A phenylalanine on a loop, just after two glycines, is the landmark of this site on the target, a glyoxalase-like domain-containing protein from Micrococcales. The binder is a nanobody.

Target sequence: MASVLAGLDHIQLPVTDLAASSAWYERLLGFRVLTDYGSSAMLRAEGGPDLMLWEAPGHSPMKLMVSGEERPVFFLRTTEIHALAERFAAEGVDVESFDDGGFALFLKFFDPDGTLLGLIQHAA

Starting nanobody: QLQLVESGGGLVQAGGSMRLSCAASRNIANYISGWHRQAPGKQRELVAKIEGDSLSYADSVKGRFTISRDNTKNTVYLQMNSLKVEDTAVYYCAAMDEYRANFYWGQGTQVTVSS

A model of the two together, with the target as the first chain:
Amino acid sequence: MASVLAGLDHIQLPVTDLAASSAWYERLLGFRVLTDYGSSAMLRAEGGPDLMLWEAPGHSPMKLMVSGEERPVFFLRTTEIHALAERFAAEGVDVESFDDGGFALFLKFFDPDGTLLGLIQHAA
Amino acid sequence: QLQLVESGGGLVQAGGSMRLSCAASRNIANYISGWHRQAPGKQRELVAKIEGDSLSYADSVKGRFTISRDNTKNTVYLQMNSLKVEDTAVYYCAAMDEYRANFYWGQGTQVTVSS
């Protein structure tokens, strides 16, 4: 069967404070709020699927555990990873690691709710 | 885990040739594999990459260096021809799984090109 999917439409994340998290994702990562639904918001970057944030007070962060180790729940692609690393340092973002994997650079960081995310920059 | 061991480095005259080998402790046919180098006082730079059937090279080595792989020996090679003094560096083998979840570096091998 030829591909019947047109793509990944959006990813969803729980956040404890929708307004604060939306502003954080805009300021630190360059997302733009497309639509505010009140208890959720749809955000968009330059490419890839949209990101939907759901207000869920008291929610624990999403976690991906593999063999007892936490891994990013997803990665965001960028061509400006060094500039983002500098912004994160200046803004006090909790960076878990910044690694040269040989063929891509990886920056792992926590959002305001403690969700582990990653940035990836592929080698040219 | 995966171990990478470089060999083949040493001293060579400018204009000469040298082949580096990177032996992997297990099959890496599905890995992105390649070579980096770091000259004294410089940042480490990607020299050559093999990903599936796709090969790519830094501009500074195109036409002079060739990356290849022998999957029956779990070995990645870097053939270096028409060597220049500017090619003097520690050369590192690197591999990353195709899902970019794990990555590995070798210990490095010194290449010194004398004039």

Numbering runs sequentially along each chain, with no antibody scheme, and both chains happen to have a Phe103. Each design is compared with the parent, the best one so far. All structures and effects here are computed predictions, and none has been checked by experiment.

## Design 1: A94I

The binder's Ala94, at the base of CDR3, lies against target Phe103. With A94I installed, the nanobody is predicted to be an inferior binder. It has no reliable pose to inspect, but a branched side chain probably crowds the ring where a methyl fits.

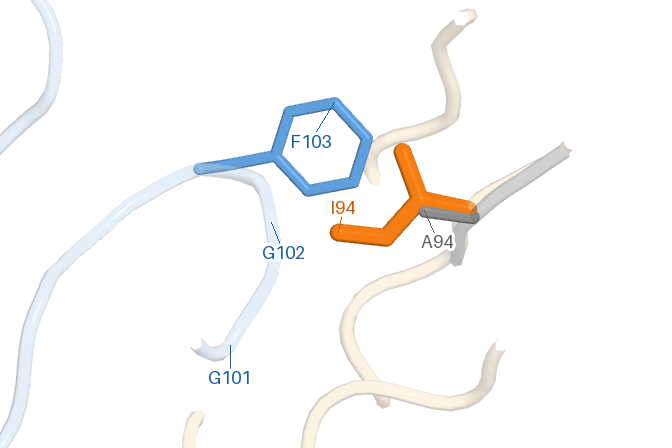
A94I overlaid on the parent's pose, with the old side chain gray, the new one orange, and target Gly101, Gly102 and Phe103 blue. Each close-up shows one of several predicted models, with close polar atoms joined by dashes; the text goes by what most predictions agree on, which may be fewer bonds.

## Design 2: I32M

Ile32, in the binder's CDR1, also touches target Phe103. If you make I32M, predicted binding goes down. The binding mode becomes uncertain. Methionine is still hydrophobic, so its extra length and flexibility may be the trouble.

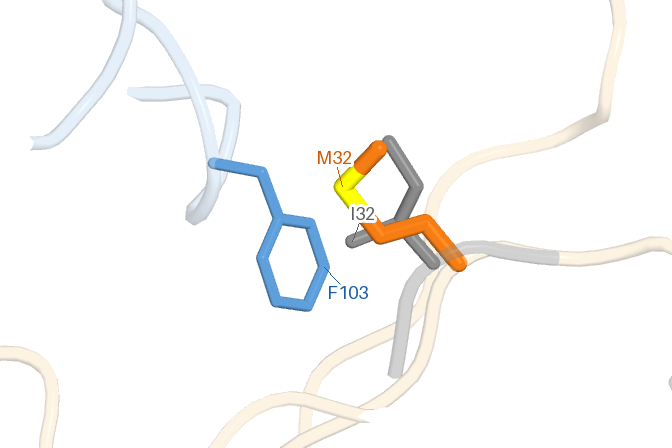
The binder's I32M mutation beside target Phe103.

## Design 3: I32V

I32V trims one carbon from the same isoleucine next to target Phe103. As a variant of the parent, it is modelled as a weaker binder. No convincing pose emerges; perhaps this particular interface cannot spare even a little packing.

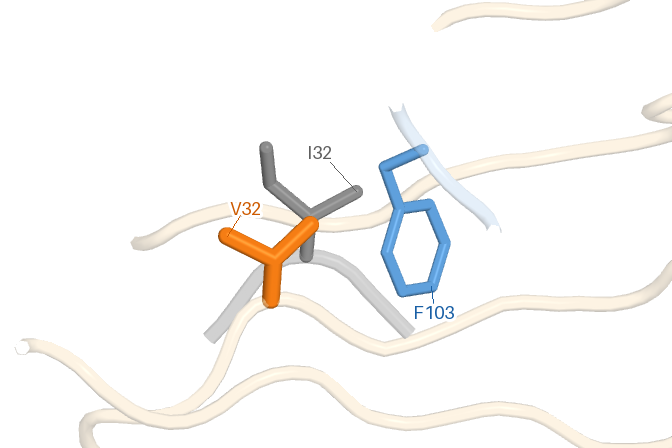
I32V shown with target Phe103.

## Design 4: K49H

Lys49, in the binder's CDR2, rests against target Phe103. K49H in this nanobody: likely a far poorer binder than the parent. The variant cannot be placed with confidence. Presumably lysine's flexible chain shapes itself around the phenyl group in a way that a rigid imidazole cannot.

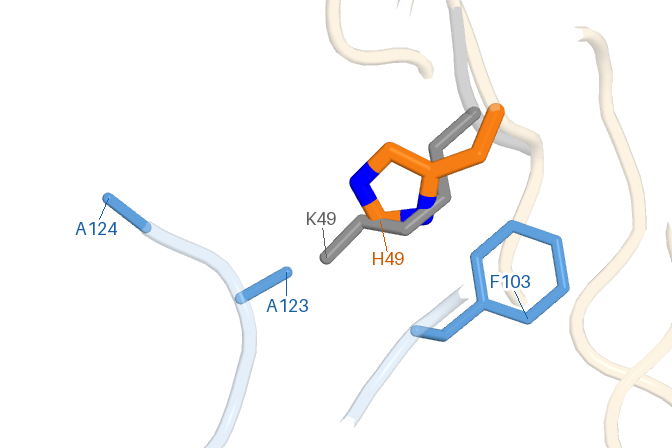
K49H overlaid on the parent's pose, with target Phe103, Ala123 and Ala124.

## Design 5: F103G

The binder's own Phe103, in CDR3, contacts target Asp99, Gly101 and Phe106. The F103G mutation boosts predicted affinity, and this design becomes the parent.

The pose shifts, and the new glycine makes a backbone hydrogen bond to target Asp99. Binder Ala101 now reaches target Phe75. Binder Arg100 trades its hydrogen bond to target His122 for a backbone one to Lys108, though it also comes near the like charge of target Arg71. Removing the ring seems to let CDR3 settle differently against the target's strands.

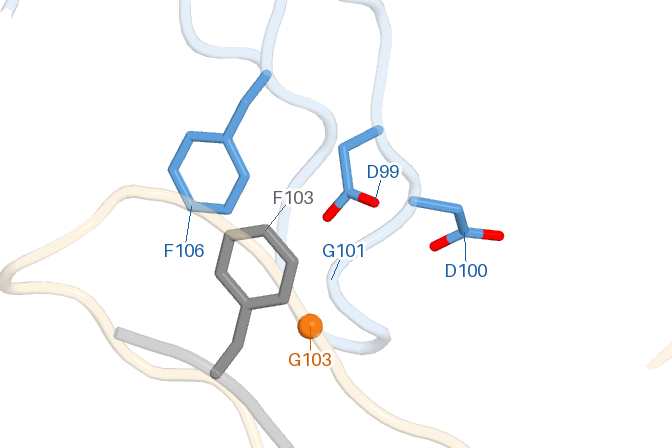
The binder's F103G mutation with target Asp99, Asp100, Gly101 and Phe106.

## Design 6: S33W

Ser33, in the binder's CDR1, only grazes target Phe103. With S33W installed, the nanobody is expected to be a greatly inferior binder. There is no dependable pose, and the indole is probably too large for the space. A light contact need not mean there is a cavity to fill.

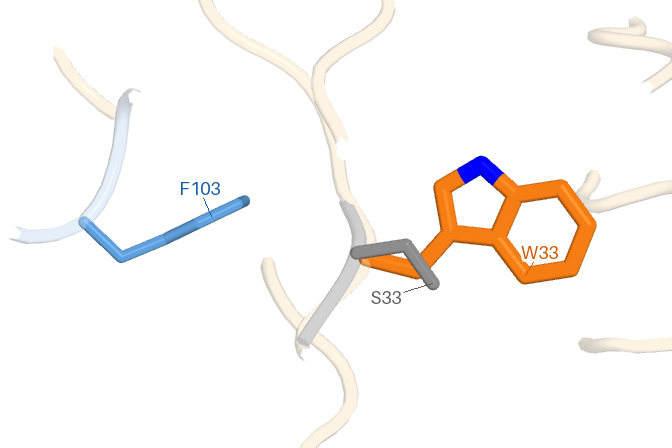
S33W next to target Phe103.

## Design 7: Y99R

Tyr99, in the binder's CDR3, leans on target Val66 and Arg71. As a variant of the parent, Y99R is predicted to be a stronger binder, and it is carried forward with F103G. The new arginine has no consistent partner on the target, so the contacts do not explain the gain.

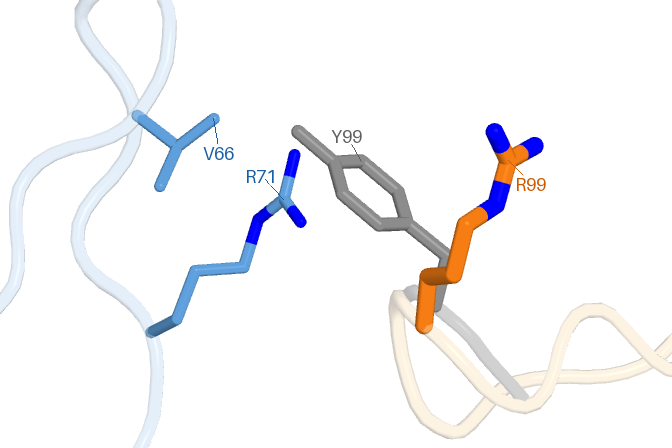
Y99R with target Val66 and Arg71.

## Design 8: M96Q

Met96, in the binder's CDR3, sits against target Gly101, Phe103, Ala104 and Phe106. M96Q here: likely a better binder than the parent. Glutamine keeps those contacts and adds hydrogen bonds to the backbone of target Phe103 and Ala104. Elsewhere, binder Arg99 gains a backbone hydrogen bond to target Arg71, while binder Asn102 and Trp105 pick up contacts with target Asp99 and Asp100, respectively.

Glutamine has roughly methionine's reach, and its amide plausibly helps by satisfying main-chain groups in an otherwise greasy patch. The parent is now F103G+Y99R+M96Q.

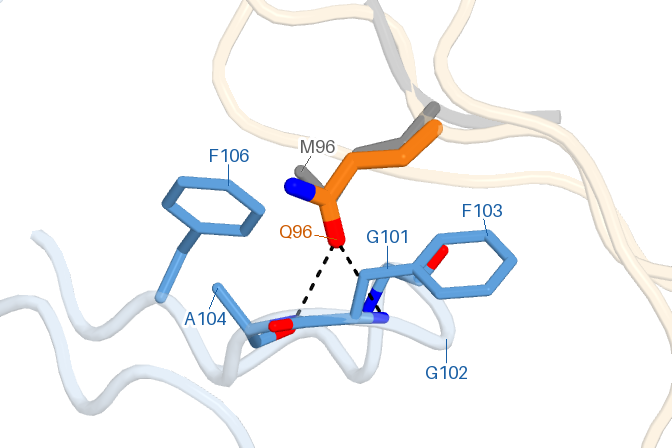
M96Q among target Gly101, Gly102, Phe103, Ala104 and Phe106.

## Design 9: G34M

Gly34, in the binder's CDR1, makes only glancing contact with target Phe103. The G34M mutation severely compromises predicted affinity. No trustworthy pose remains, which suggests that the absence of a side chain here leaves room for the target's loop.

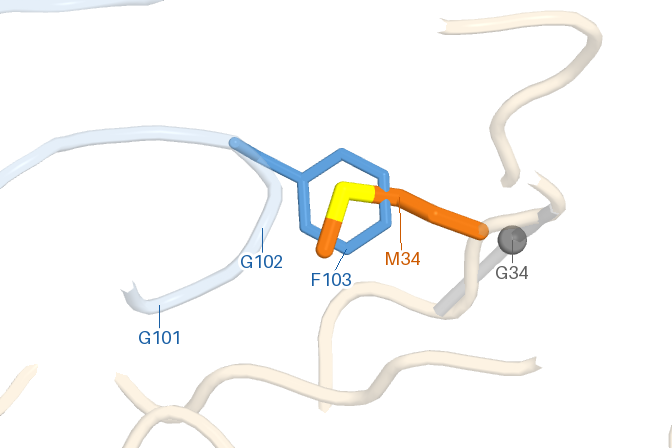
G34M overlaid on the parent's pose, with target Gly101, Gly102 and Phe103.

## Design 10: Q96L

The binder's Gln96 touches target Gly101, Phe103, Ala104 and Phe106 and hydrogen-bonds to the backbone there. The Q96L mutation sharply reduces computed affinity. Leucine keeps only the contacts with the two phenylalanines. Binder Arg100 loses its salt bridge to target Glu69 and its backbone bond to Lys108, and takes over binder Arg99's backbone bond to target Arg71. As with methionine, hydrophobic contact seems a poor substitute for the amide, which may also steady the rest of CDR3.

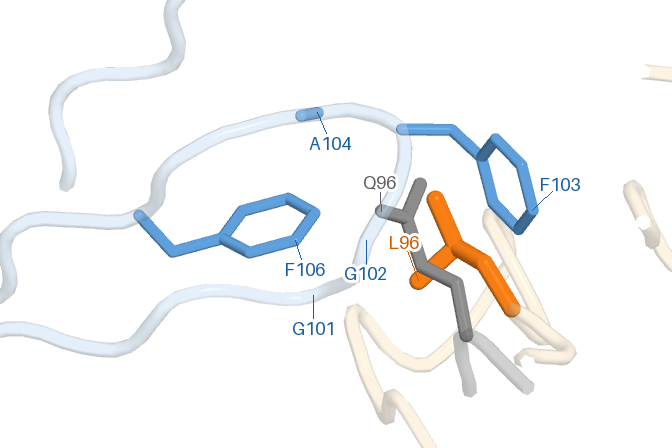
Q96L with target Gly101 through Ala104 and Phe106.

## Design 11: I32V

The binder's Ile32 still contacts target Phe103, and I32V now comes on top of F103G+Y99R+M96Q. With it installed, the nanobody is predicted to be a roughly equivalent binder, and the parent keeps isoleucine. Valine maintains the contact with the ring. The same mutation hurt in design 3, so the remodelled CDR3 may have made the interface more tolerant of a small loss.

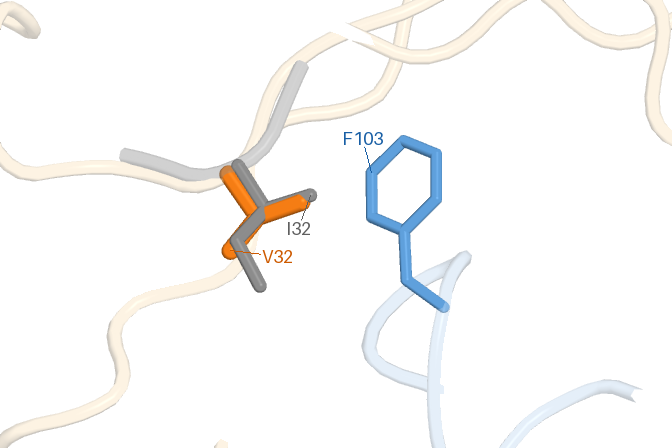
I32V alongside target Phe103.

## Design 12: A94F

The methyl of binder Ala94 meets target Phe103. If you make A94F, modelled binding drops steeply. The complex is no longer well defined. Together with A94I, this points to a tight space, with the bigger replacement apparently harder to accommodate.

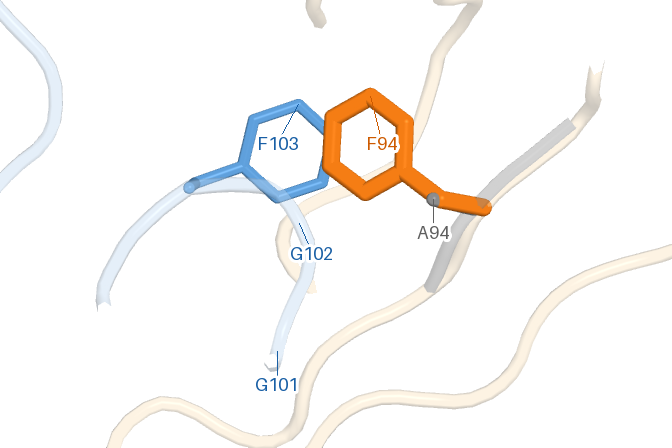
A94F overlaid on the parent's pose, with target Gly101, Gly102 and Phe103.

## Design 13: Q96W

Q96W replaces the binder glutamine that bonds to the backbone of target Phe103 and Ala104. As a variant of the parent, it is expected to be a much weaker binder. Its placement is unresolved, but tryptophan probably both overfills the space and fails to reproduce the amide's hydrogen bonds.

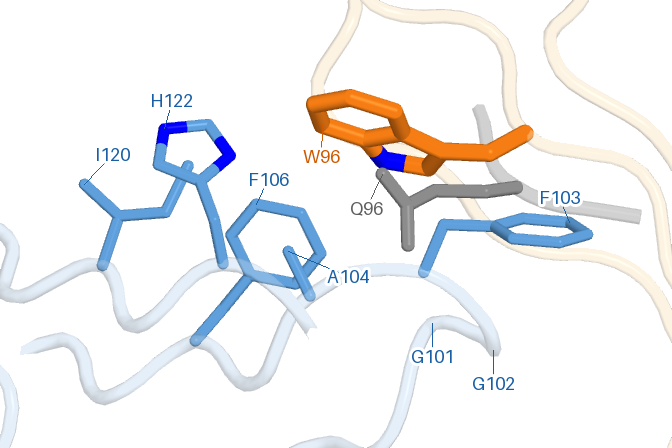
Q96W with target Gly101 through Ala104, Phe106, Ile120 and His122.

## Design 14: G34T

Binder Gly34 just brushes target Phe103. G34T at this spot: likely a far poorer binder than the parent. The prediction settles on no clear pose. Small, polar threonine fares as poorly as methionine, so the position seems to need glycine's lack of bulk, or possibly its backbone freedom.

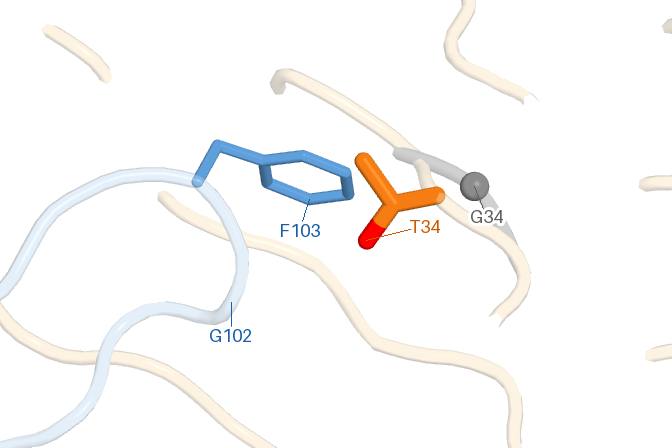
G34T overlaid on the parent's pose, with target Gly102 and Phe103.

## Design 15: A101L

Ala101, in the binder's CDR3, nestles against target Phe75 and Phe106. The A101L mutation badly compromises predicted affinity. Leucine touches both rings too, while binder Asn102 loses its contact with target Asp99. The extra bulk may nudge CDR3 outward, though that one lost contact hardly explains so large a drop.

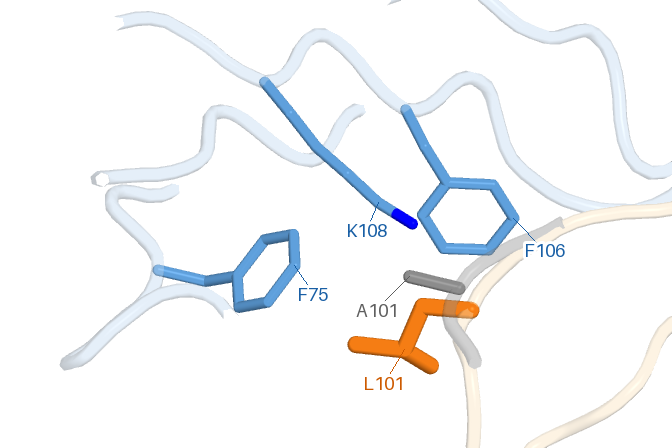
A101L with target Phe75, Phe106 and Lys108.

## Design 16: G103H

In the current parent, binder Gly103 only skims target Asp100 and Gly101. With G103H installed, the nanobody is predicted to be a far inferior binder. It has no credible pose. Glycine outperforms both phenylalanine and histidine here, suggesting that a ring obstructs the favored path of CDR3.

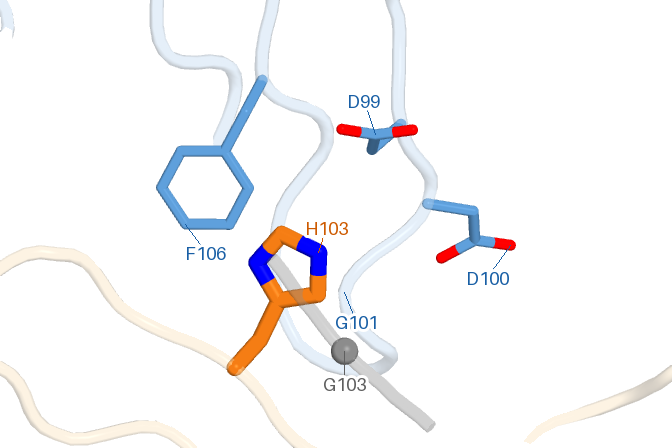
G103H with target Asp99, Asp100, Gly101 and Phe106.

## What this target wants

The best design is F103G+Y99R+M96Q, from design 8. It is predicted to bind far better than the start, with moderate confidence in the modelled interface.

Final sequence: QLQLVESGGGLVQAGGSMRLSCAASRNIANYISGWHRQAPGKQRELVAKIEGDSLSYADSVKGRFTISRDNTKNTVYLQMNSLKVEDTAVYYCAAQDERRANGYWGQGTQVTVSS

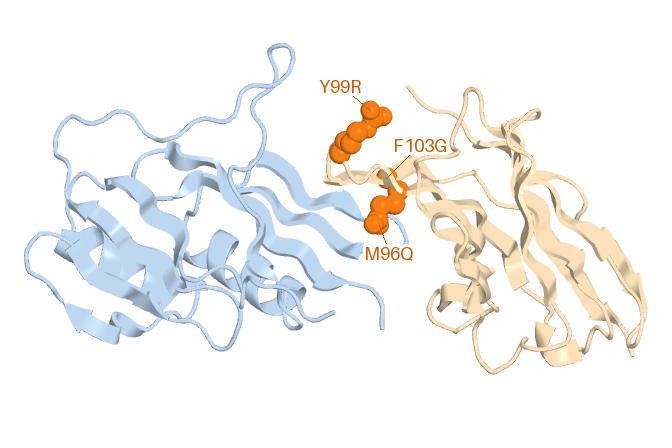
The final complex, with the target pale blue, the binder pale orange, and side chains that differ from the start as orange spheres.

The predictions favor a snug pocket for target Phe103, lined by binder Ile32, His36, Leu46, Lys49, Ala94 and Gln96. Position 32 suits a branched hydrophobe, with valine tolerated only in the later parent. Position 49 prefers flexible lysine to histidine, and position 96 does best with an amide that both packs and bonds to the target's backbone.

Framework residues, never varied here, hold the adjoining stretch: binder His36 and Trp105 hydrogen-bond to the backbone of target Gly102 and Asp100, respectively, and binder Arg44 forms a salt bridge with that aspartate. In CDR3, Arg100 pairs with target Glu69, and a small alanine at 101 suits target Phe75 and Phe106. Glycine is favored at binder position 103, and arginine over tyrosine at 99, the latter for unclear reasons.

Above all, the predictions argue against added bulk at binder positions 33, 34, 94, 101 and 103, and against trading the Gln96 amide for a hydrophobic side chain.